Reshaping a minibinder for a cyanobacterial RES domain protein

The starting design is a helical minibinder of 88 residues that lays a loop and its flanking helices against a RES domain-containing protein from Cyanophyceae.

Target: MSLSLWRISKRKYADTAFSGEGARRVGGRWNSRGQGMVYTSGTLSLAALEVFVHMEVEDVATMLAYIRVDVPTEVEIEYLEVAQLPPDWRNIPAPAILATMGDRWFRSGSTAILAVPSVVIPMELNYLINPSHPDFVRLAIESPQPFELDPRLWKS

Starting design: SLSDALEWAEDAGYFLLGNTPSSQDPDEDYIDLFESAKKKGTEEFLEKLAKFFKEQGQDPDQKPEDVAKKNYEELKKKLIEFLKKFSQ

Backbone model:
């Protein structure tokens, strides 16, 4: 059974959403600057929540797109377990060791995909993708589709 | 040195733009704004950015990941406003 992964981006950036450029330019929770990995989620609902938690009310009109990725069973996935993480792994800002761990996986070239716990929903997974890994071309990345967050999410 | 302080300011700026509450990528519009400001005049921009961080009580002797541990969200919003003003 294949795995489906999901990424949400602004529509203006959707055509380059799998280049790794965003993460490469500034770094992220799991990467230092220079490491051009791509962040996806195991479900579309998690991807939506991951985007929503740092949106402001003035962002409600932002035009978003979702992108589905189908991962063939022959593509290997490496997993980071919560037990391997420091106790403060959910801190904001993130402890630097998280980026060190992501960078090490990325540079190793061992797998195209690393599964990591979500800081938002710790019982669920986000998936880091290395677009430079040979297995990347095996991923079935679908065309971006319009996505709208339900406006009731901004009720206060 | 001055060069070290400018490099620190650059790293702290990237850290704030890249360290989001979730695992999703930072807002690419703000990355573009930061990079555009650098392209227009790198040393001038970084000098003003370093002054911005000093005015916010940040010490270049600390690690970038220690920037705004107490007030991360507020400092990030102020950085974004600084970038918008610099681009005007």
């Amino acid at each position: 059974m294949s795995l489906s992964l999901w990424r949400i981006s602004k529509r203006k950036y959707a055509d380059t959403a799998f280049s790794g450029e965003g993460a490469r330019r500034v770094g992220g929770r799991w990467n230092s600057r220079g490491q051009g990995m791509v962040y996806t989620s195991g479900t579309l609902s998690l991807a939506a929540l991951e985007v929503f938690v740092h949106m402001e009310v003035e962002d409600v009109a932002t035009m978003l797109a979702y992108i589905r990725v189908d991962v063939p069973t022959e593509v290997e996935i490496e997993y980071l377990e919560v037990a391997q993480l420091p106790p403060d792994w959910r801190n904001i800002p993130a402890p630097a060791i998280l980026a060190t761990m992501g960078d090490r996986w990325f540079r190793s070239g061992s797998t195209a995909i690393l599964a990591v716990p979500s800081v938002v929903i710790p019982m669920e997974l986000n998936y880091l993708i290395n677009p430079s890994h040979p297995d990347f071309v095996r991923l079935a990345i679908e065309s971006p589709q319009p996505f709208e967050l339900d406006p009731r999410l901004w009720k206060s | 040195s001055l060069s070290d302080a400018l490099e620190w300011a650059e790293d702290a700026g990237y850290f704030l733009l890249g360290n989001t509450p979730s695992s999703q990528d930072p807002d690419e519009d703000y990355i573009d704004l930061f990079e555009s400001a650098k392209k227009k005049g790198t040393e001038e921009f970084l000098e003003k950015l370093a002054k911005f961080f000093k005015e916010q009580g940040q010490d270049p002797d600390q690690k970038p990941e220690d920037v705004a541990k107490k007030n991360y969200e507020e400092l990030k919003k102020k950085l974004i406003e600084f970038l918008k003003k610099f681009s005007q």

The binder's loop, residues 19 to 27, runs past target Arg7, Trp30, Glu50 and His54. Helix 2 presents acidic side chains to target Lys10, Lys12, Tyr13 and Arg25, while helices 1 and 4 between them reach target Val26, Arg33, Ile92 and Pro93. All structures and outcomes here come from computation, not from an assay. Each round makes substitutions in the best binder so far, the parent.

1. Q: What follows from Phe15→Arg, Asp29→Val, Ile31→Gly and Lys69→Arg? Phe15 rests on target Pro93, which Lys69 grazes. Asp29 bonds with target Lys10, Lys12 and Tyr13, and Ile31 covers target Arg25 and Val26. A: A large predicted loss, with no dependable placement of the binder. Stripping both salt bridges and a hydrophobic contact from helix 2 may be responsible.

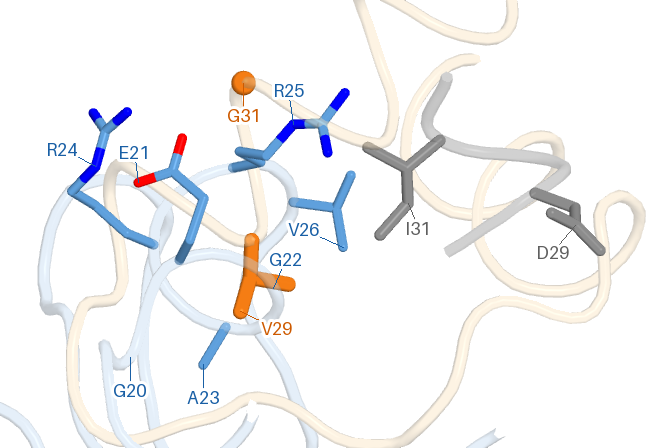
Asp29→Val and Ile31→Gly on the parent's pose, with old side chains gray, new ones orange and target residues, including Gly22, Arg25 and Val26, blue. These views use one predicted model apiece and draw its polar contacts as dashes; only those that persist from model to model count as bonds in the text.

2. Q: What about Asn19→Gln and Glu28→Met? Asn19 touches target Pro93 and hydrogen-bonds to the target's Ala94 backbone, while Glu28 lies against target Tyr13. A: The pair is predicted to be helpful and is carried forward. Gln19 keeps only the proline contact, and binder Asp11 gains a salt bridge to target Arg33. Met28 stays on the tyrosine ring, which may prefer a nonpolar neighbour, though neither substitution is tested alone.

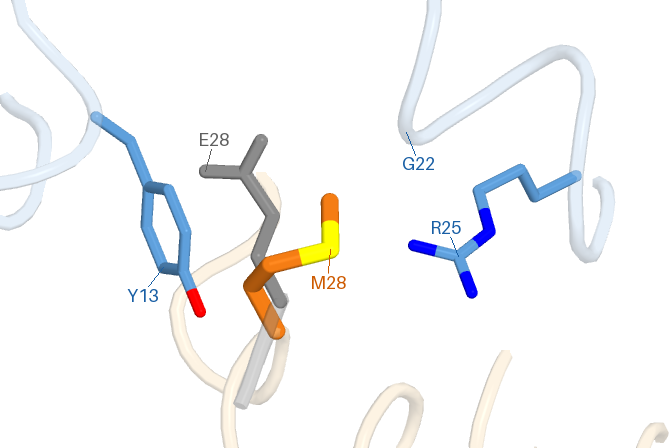
Glu28→Met beside target Tyr13, Gly22 and Arg25.

3. Q: How do Tyr14→Met, Glu65→Trp, Tyr72→Val and Glu73→Ala fare? Tyr14 meets target Val26 and Arg33. Tyr72 covers target Ile92 and Pro93, a patch the glutamates only skim. A: Predicted affinity decreases. Met14 keeps both partners, Val72 keeps only Pro93, and Trp65 and Ala73 make no lasting contact. These changes do not single out a cause.

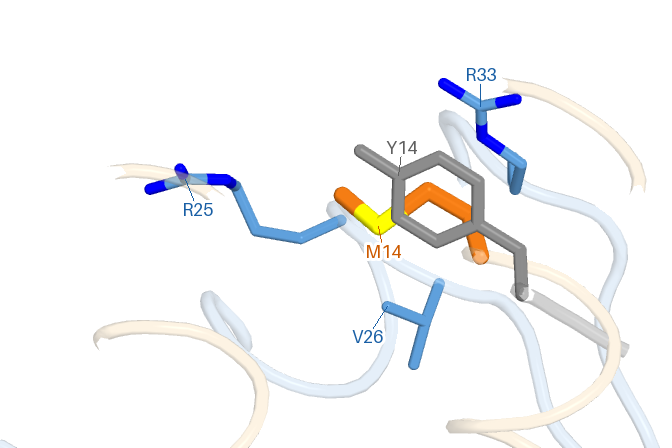
Tyr14→Met beside target Arg25, Val26 and Arg33.

4. Q: What comes of Phe15→Glu, Gly18→Ile, Asp29→Ser and Tyr72→Arg? Both aromatic residues touch target Pro93, Gly18 brushes target Val26 through Gly28, and Asp29 pairs with target Lys10 and Lys12. A: The variant greatly underperforms in silico and cannot be placed reliably. Lost salt bridges, crowding at position 18 and new charges beside a nonpolar patch could all contribute.

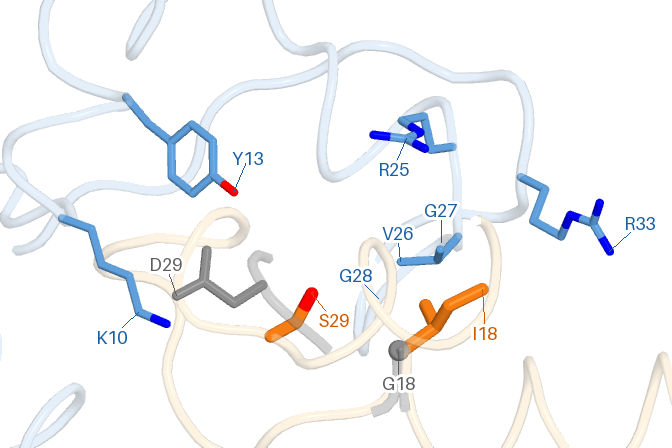
Asp29→Ser and Gly18→Ile on the parent's pose, near target Lys10, Tyr13, Val26 and Gly27.

5. Q: And Gly18→Leu, Gln19→Val and Asp27→Gln? Gly18 sits by target Val26 through Gly28, Gln19 contacts target Pro93, and Asp27 just reaches target His54. A: This set is predicted to be very harmful, and the binding arrangement becomes uncertain. Perhaps leucine cannot fit where glycine approaches the target's backbone.

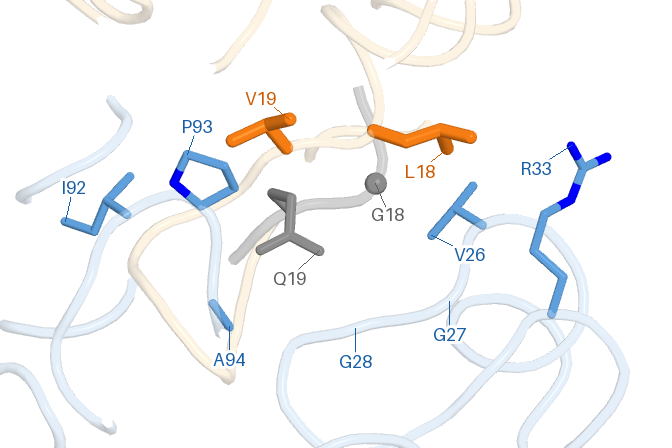
Gly18→Leu and Gln19→Val near target Val26, Gly27, Gly28 and Pro93.

6. Q: What happens with Asp11→Asn, Tyr14→Leu, Ser23→Asp and Tyr72→Ile? Asp11 pairs with target Arg33, and Tyr14 touches that arginine and target Val26. Ser23 lies against target Glu50, and Tyr72 against target Ile92 and Pro93. A: Predicted affinity increases, making this the parent. Asn11 hydrogen-bonds to Arg33, Leu14 keeps both contacts, and Ile72 keeps Pro93. Asp23 forms a salt bridge with target Arg29 and hydrogen bonds with target Trp30, Asn126 and the Val119 backbone. That network plausibly outweighs repulsion from nearby Glu50, although the other substitutions may share the credit.

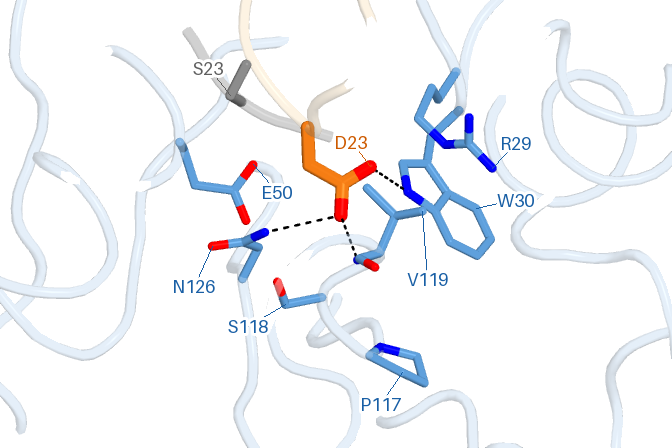
Ser23→Asp among target Arg29, Trp30, Glu50, Val119 and Asn126.

7. Q: Where do Gln24→Ile, Lys54→Glu and Ala68→Gly lead? Only Gln24 steadily touches the target, hydrogen-bonding to its His54 and its Val51 backbone. A: To a predicted loss. Ile24 nestles against target Glu50, Val51 and His54, while the other two stay off the interface. Nonpolar contact probably fails to repay the missing hydrogen bonds.

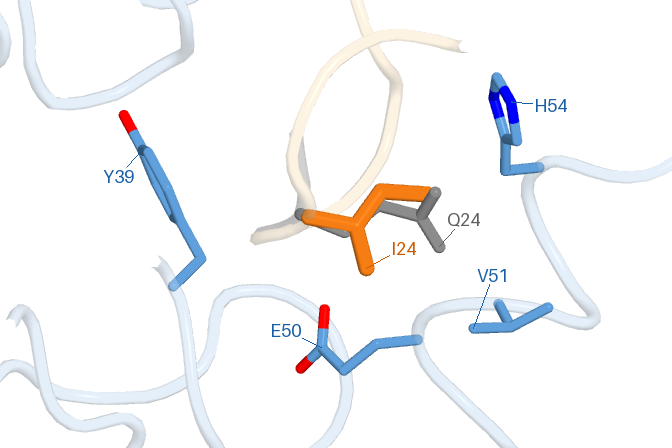
Gln24→Ile among target Tyr39, Glu50, Val51 and His54.

8. Q: What do Pro21→Met, Asp23→Arg, Gln24→Leu and Asp29→Glu do? Pro21 and Gln24 both contact target His54, Asp23 pairs with target Arg29, and Asp29 holds target Lys10, Lys12 and Tyr13. A: Predicted affinity decreases sharply. The binder shifts, Met21 loses steady contact, Arg23 and Leu24 settle against target Tyr39, and Glu29 retains only Lys10. Reversing the charge facing Arg29 is one likely contributor.

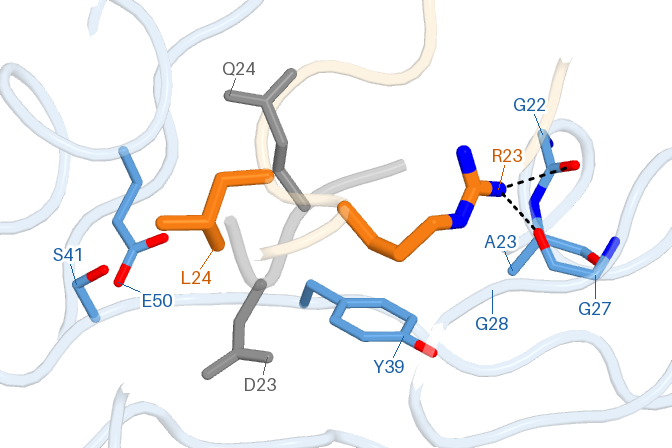
Asp23→Arg and Gln24→Leu near target Gly22, Gly27, Tyr39 and Glu50, with the parent laid onto the new pose.

9. Q: How about Asp29→His, Ile31→Val and Asp32→His? Both aspartates hydrogen-bond to target Tyr13, Asp29 also engages target Lys10 and Lys12, and Ile31 spans target Gly22, Arg25 and Val26. A: The predicted loss is large, and no trustworthy pose emerges. Removing two negative charges probably spoils the match with this basic surface.

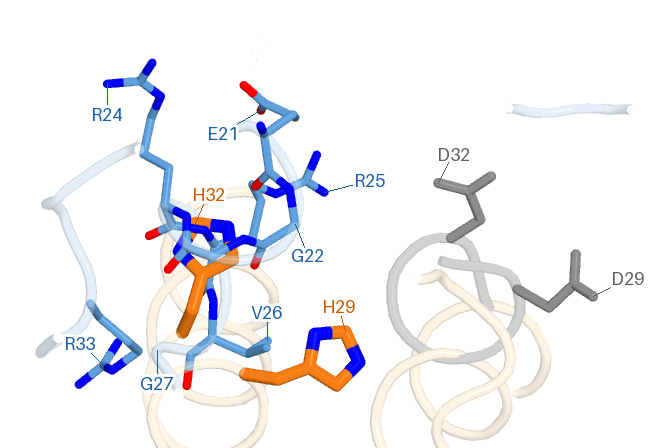
Asp32→His and Asp29→His on the parent's pose, with target Gly22, Arg25 and Val26.

10. Q: What is the effect of Gly13→Leu with Gln24→Ile? Gly13 has no stable target partner, while Gln24 bonds to target Val51 and His54. A: The pair underperforms in silico. Leu13 stays off the target, and Ile24 again trades hydrogen bonds for packing. Two losses with different companion substitutions suggest that position 24 prefers its amide.

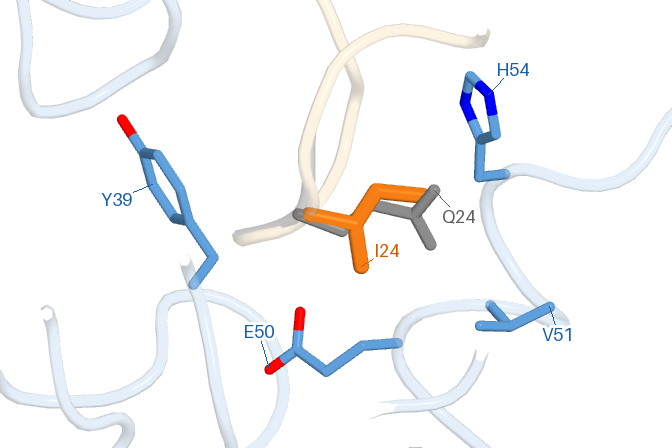
Gln24→Ile beside target Tyr39, Glu50, Val51 and His54.

11. Q: How does the design respond to Asp29→Glu and Ile31→Lys? Asp29 engages target Lys10, Lys12 and Tyr13, and Ile31 leans on target Gly22, Arg25 and Val26. A: The combination is predicted to be strongly harmful. Glu29 holds only Lys10. Lys31 bonds to the target's Glu21 backbone but brings positive charge close to Arg25. Side-chain length at 29 and repulsion at 31 may both matter.

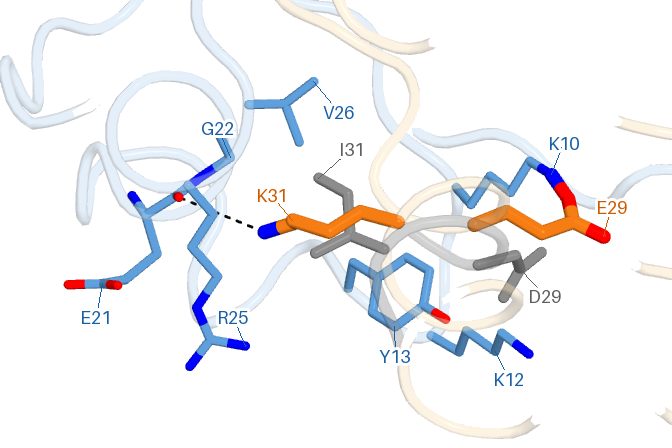
Ile31→Lys and Asp29→Glu near target Lys10, Lys12, Tyr13 and Arg25.

12. Q: What of Gln24→Phe and Ile31→Gly? Gln24 bonds to target Val51 and His54, and Ile31 covers target Gly22, Arg25 and Val26. A: Predicted affinity decreases steeply, leaving no credible pose to inspect. Presumably the ring cannot replace the amide's bonds, and glycine leaves a hydrophobic contact unfilled.

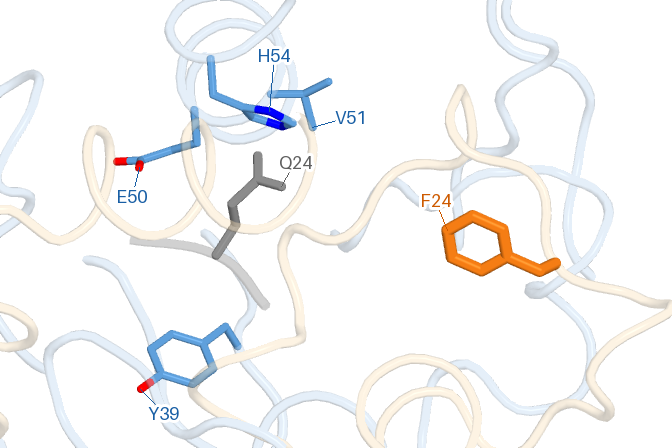
Gln24→Phe on the parent's pose, near target Tyr39, Glu50, Val51 and His54.

13. Q: What results from Asp25→Gly, Ala68→Gly and Lys85→Asp? Asp25 forms a salt bridge with target Arg7 and touches target Tyr39, while the others lack steady target contacts. A: The variant outperforms the parent in silico and replaces it. Gly25 only grazes its old partners, and Gly68 and Asp85 remain off the interface. Binder Pro21 gains a backbone hydrogen bond to target His54, which binder Ser22 now touches, though binder Asp23 loses its bond to target Trp30. Glycine may let the loop settle more comfortably, but its effect is not isolated.

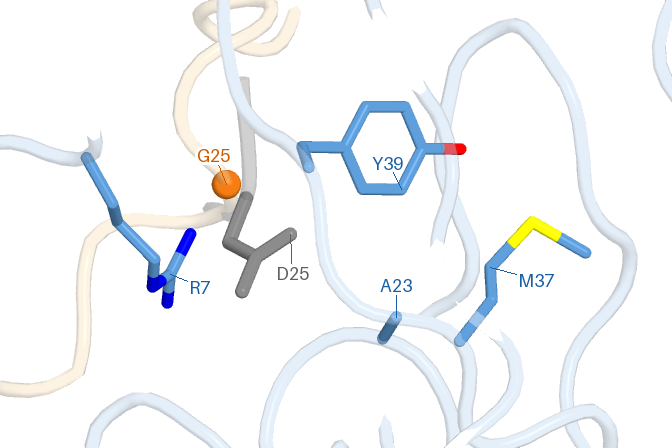
Asp25→Gly near target Arg7, Ala23, Met37 and Tyr39.

14. Q: How do Gly18→Ala, Asp23→Ser, Ile31→Val and Asp32→Glu turn out? Gly18 skims target Val26 through Gly28, and Asp23 pairs with target Arg29. Ile31 covers target Gly22, Arg25 and Val26, and Asp32 bonds to target Tyr13. A: They bring a large predicted loss. Ala18 and Val31 each touch just Val26, Ser23 meets target Tyr39 and Glu50, and Glu32 exchanges its hydrogen bond for a salt bridge with Arg25. Losing the Arg29 pairing and some packing at 31 may outweigh these additions.

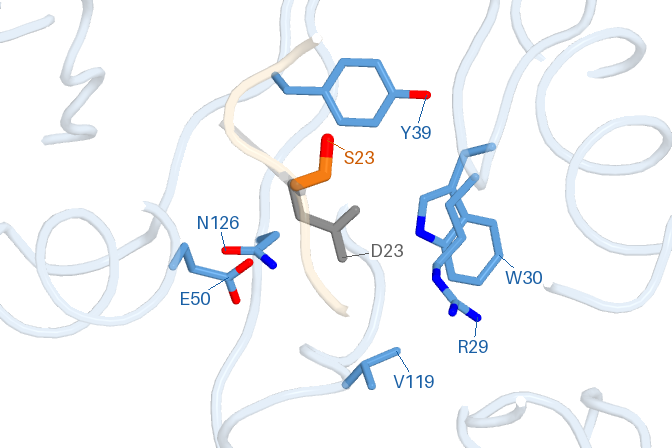
Asp23→Ser among target Arg29, Trp30, Tyr39 and Glu50.

15. Q: What do Ser22→Thr, Asp27→Asn and Asp32→Trp bring? Ser22 bonds to the target's Glu50 backbone, Asp27 pairs with target Lys10, and Asp32 bonds to target Tyr13. A: They are predicted to be harmful. Thr22 keeps its bond and reaches target Val120, Asn27 hydrogen-bonds to target Lys10 and Asp59, and Trp32 lies on target Tyr13 and Arg25. The extra packing seems not to compensate for two lost negative charges.

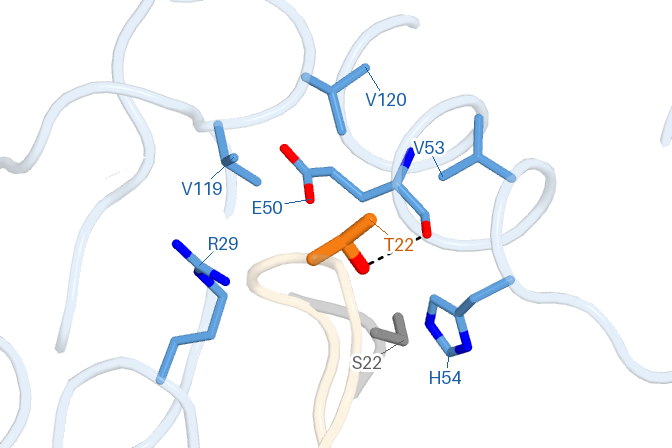
Ser22→Thr near target Glu50, His54 and Val120, with the parent laid onto the new pose.

The best design comes from round 13 and shows a large predicted gain over the start. It carries Asp11→Asn, Tyr14→Leu, Asn19→Gln, Ser23→Asp, Asp25→Gly, Glu28→Met, Ala68→Gly, Tyr72→Ile and Lys85→Asp.

Final design: SLSDALEWAENAGLFLLGQTPSDQGPDMDYIDLFESAKKKGTEEFLEKLAKFFKEQGQDPDQKPEDVGKKNIEELKKKLIEFLKDFSQ

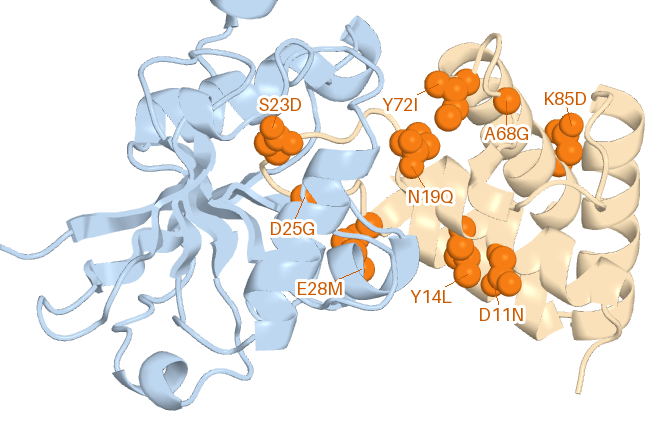
The final complex, with the target pale blue, the binder pale orange and side chains that differ from the start as orange spheres.

Because substitutions always come in groups, the target's preferences at single positions are inferences. The predictions favor an acidic face toward target Lys10, Lys12, Tyr13 and Arg25, centred on the binder's short Asp29 and supported by its Asp27, Asp32 and Glu35. Alongside, they favor nonpolar side chains: Ile31 over target Gly22, Arg25 and Val26, and Met28 on target Tyr13. At the edges, binder Leu14 and Ile72 suffice against target Arg33 and Pro93, respectively.

In and beside the binder's loop, they favor Asp23 facing target Arg29, glycine at 18 and 25, and a polar Gln24, which in the final model hydrogen-bonds to target Arg7, Ile8 and Ser41. They disfavor added bulk at binder position 18, positive charge at 23, hydrophobic replacements at 24, smaller or positive residues at 31, and replacing Asp29, even with glutamate.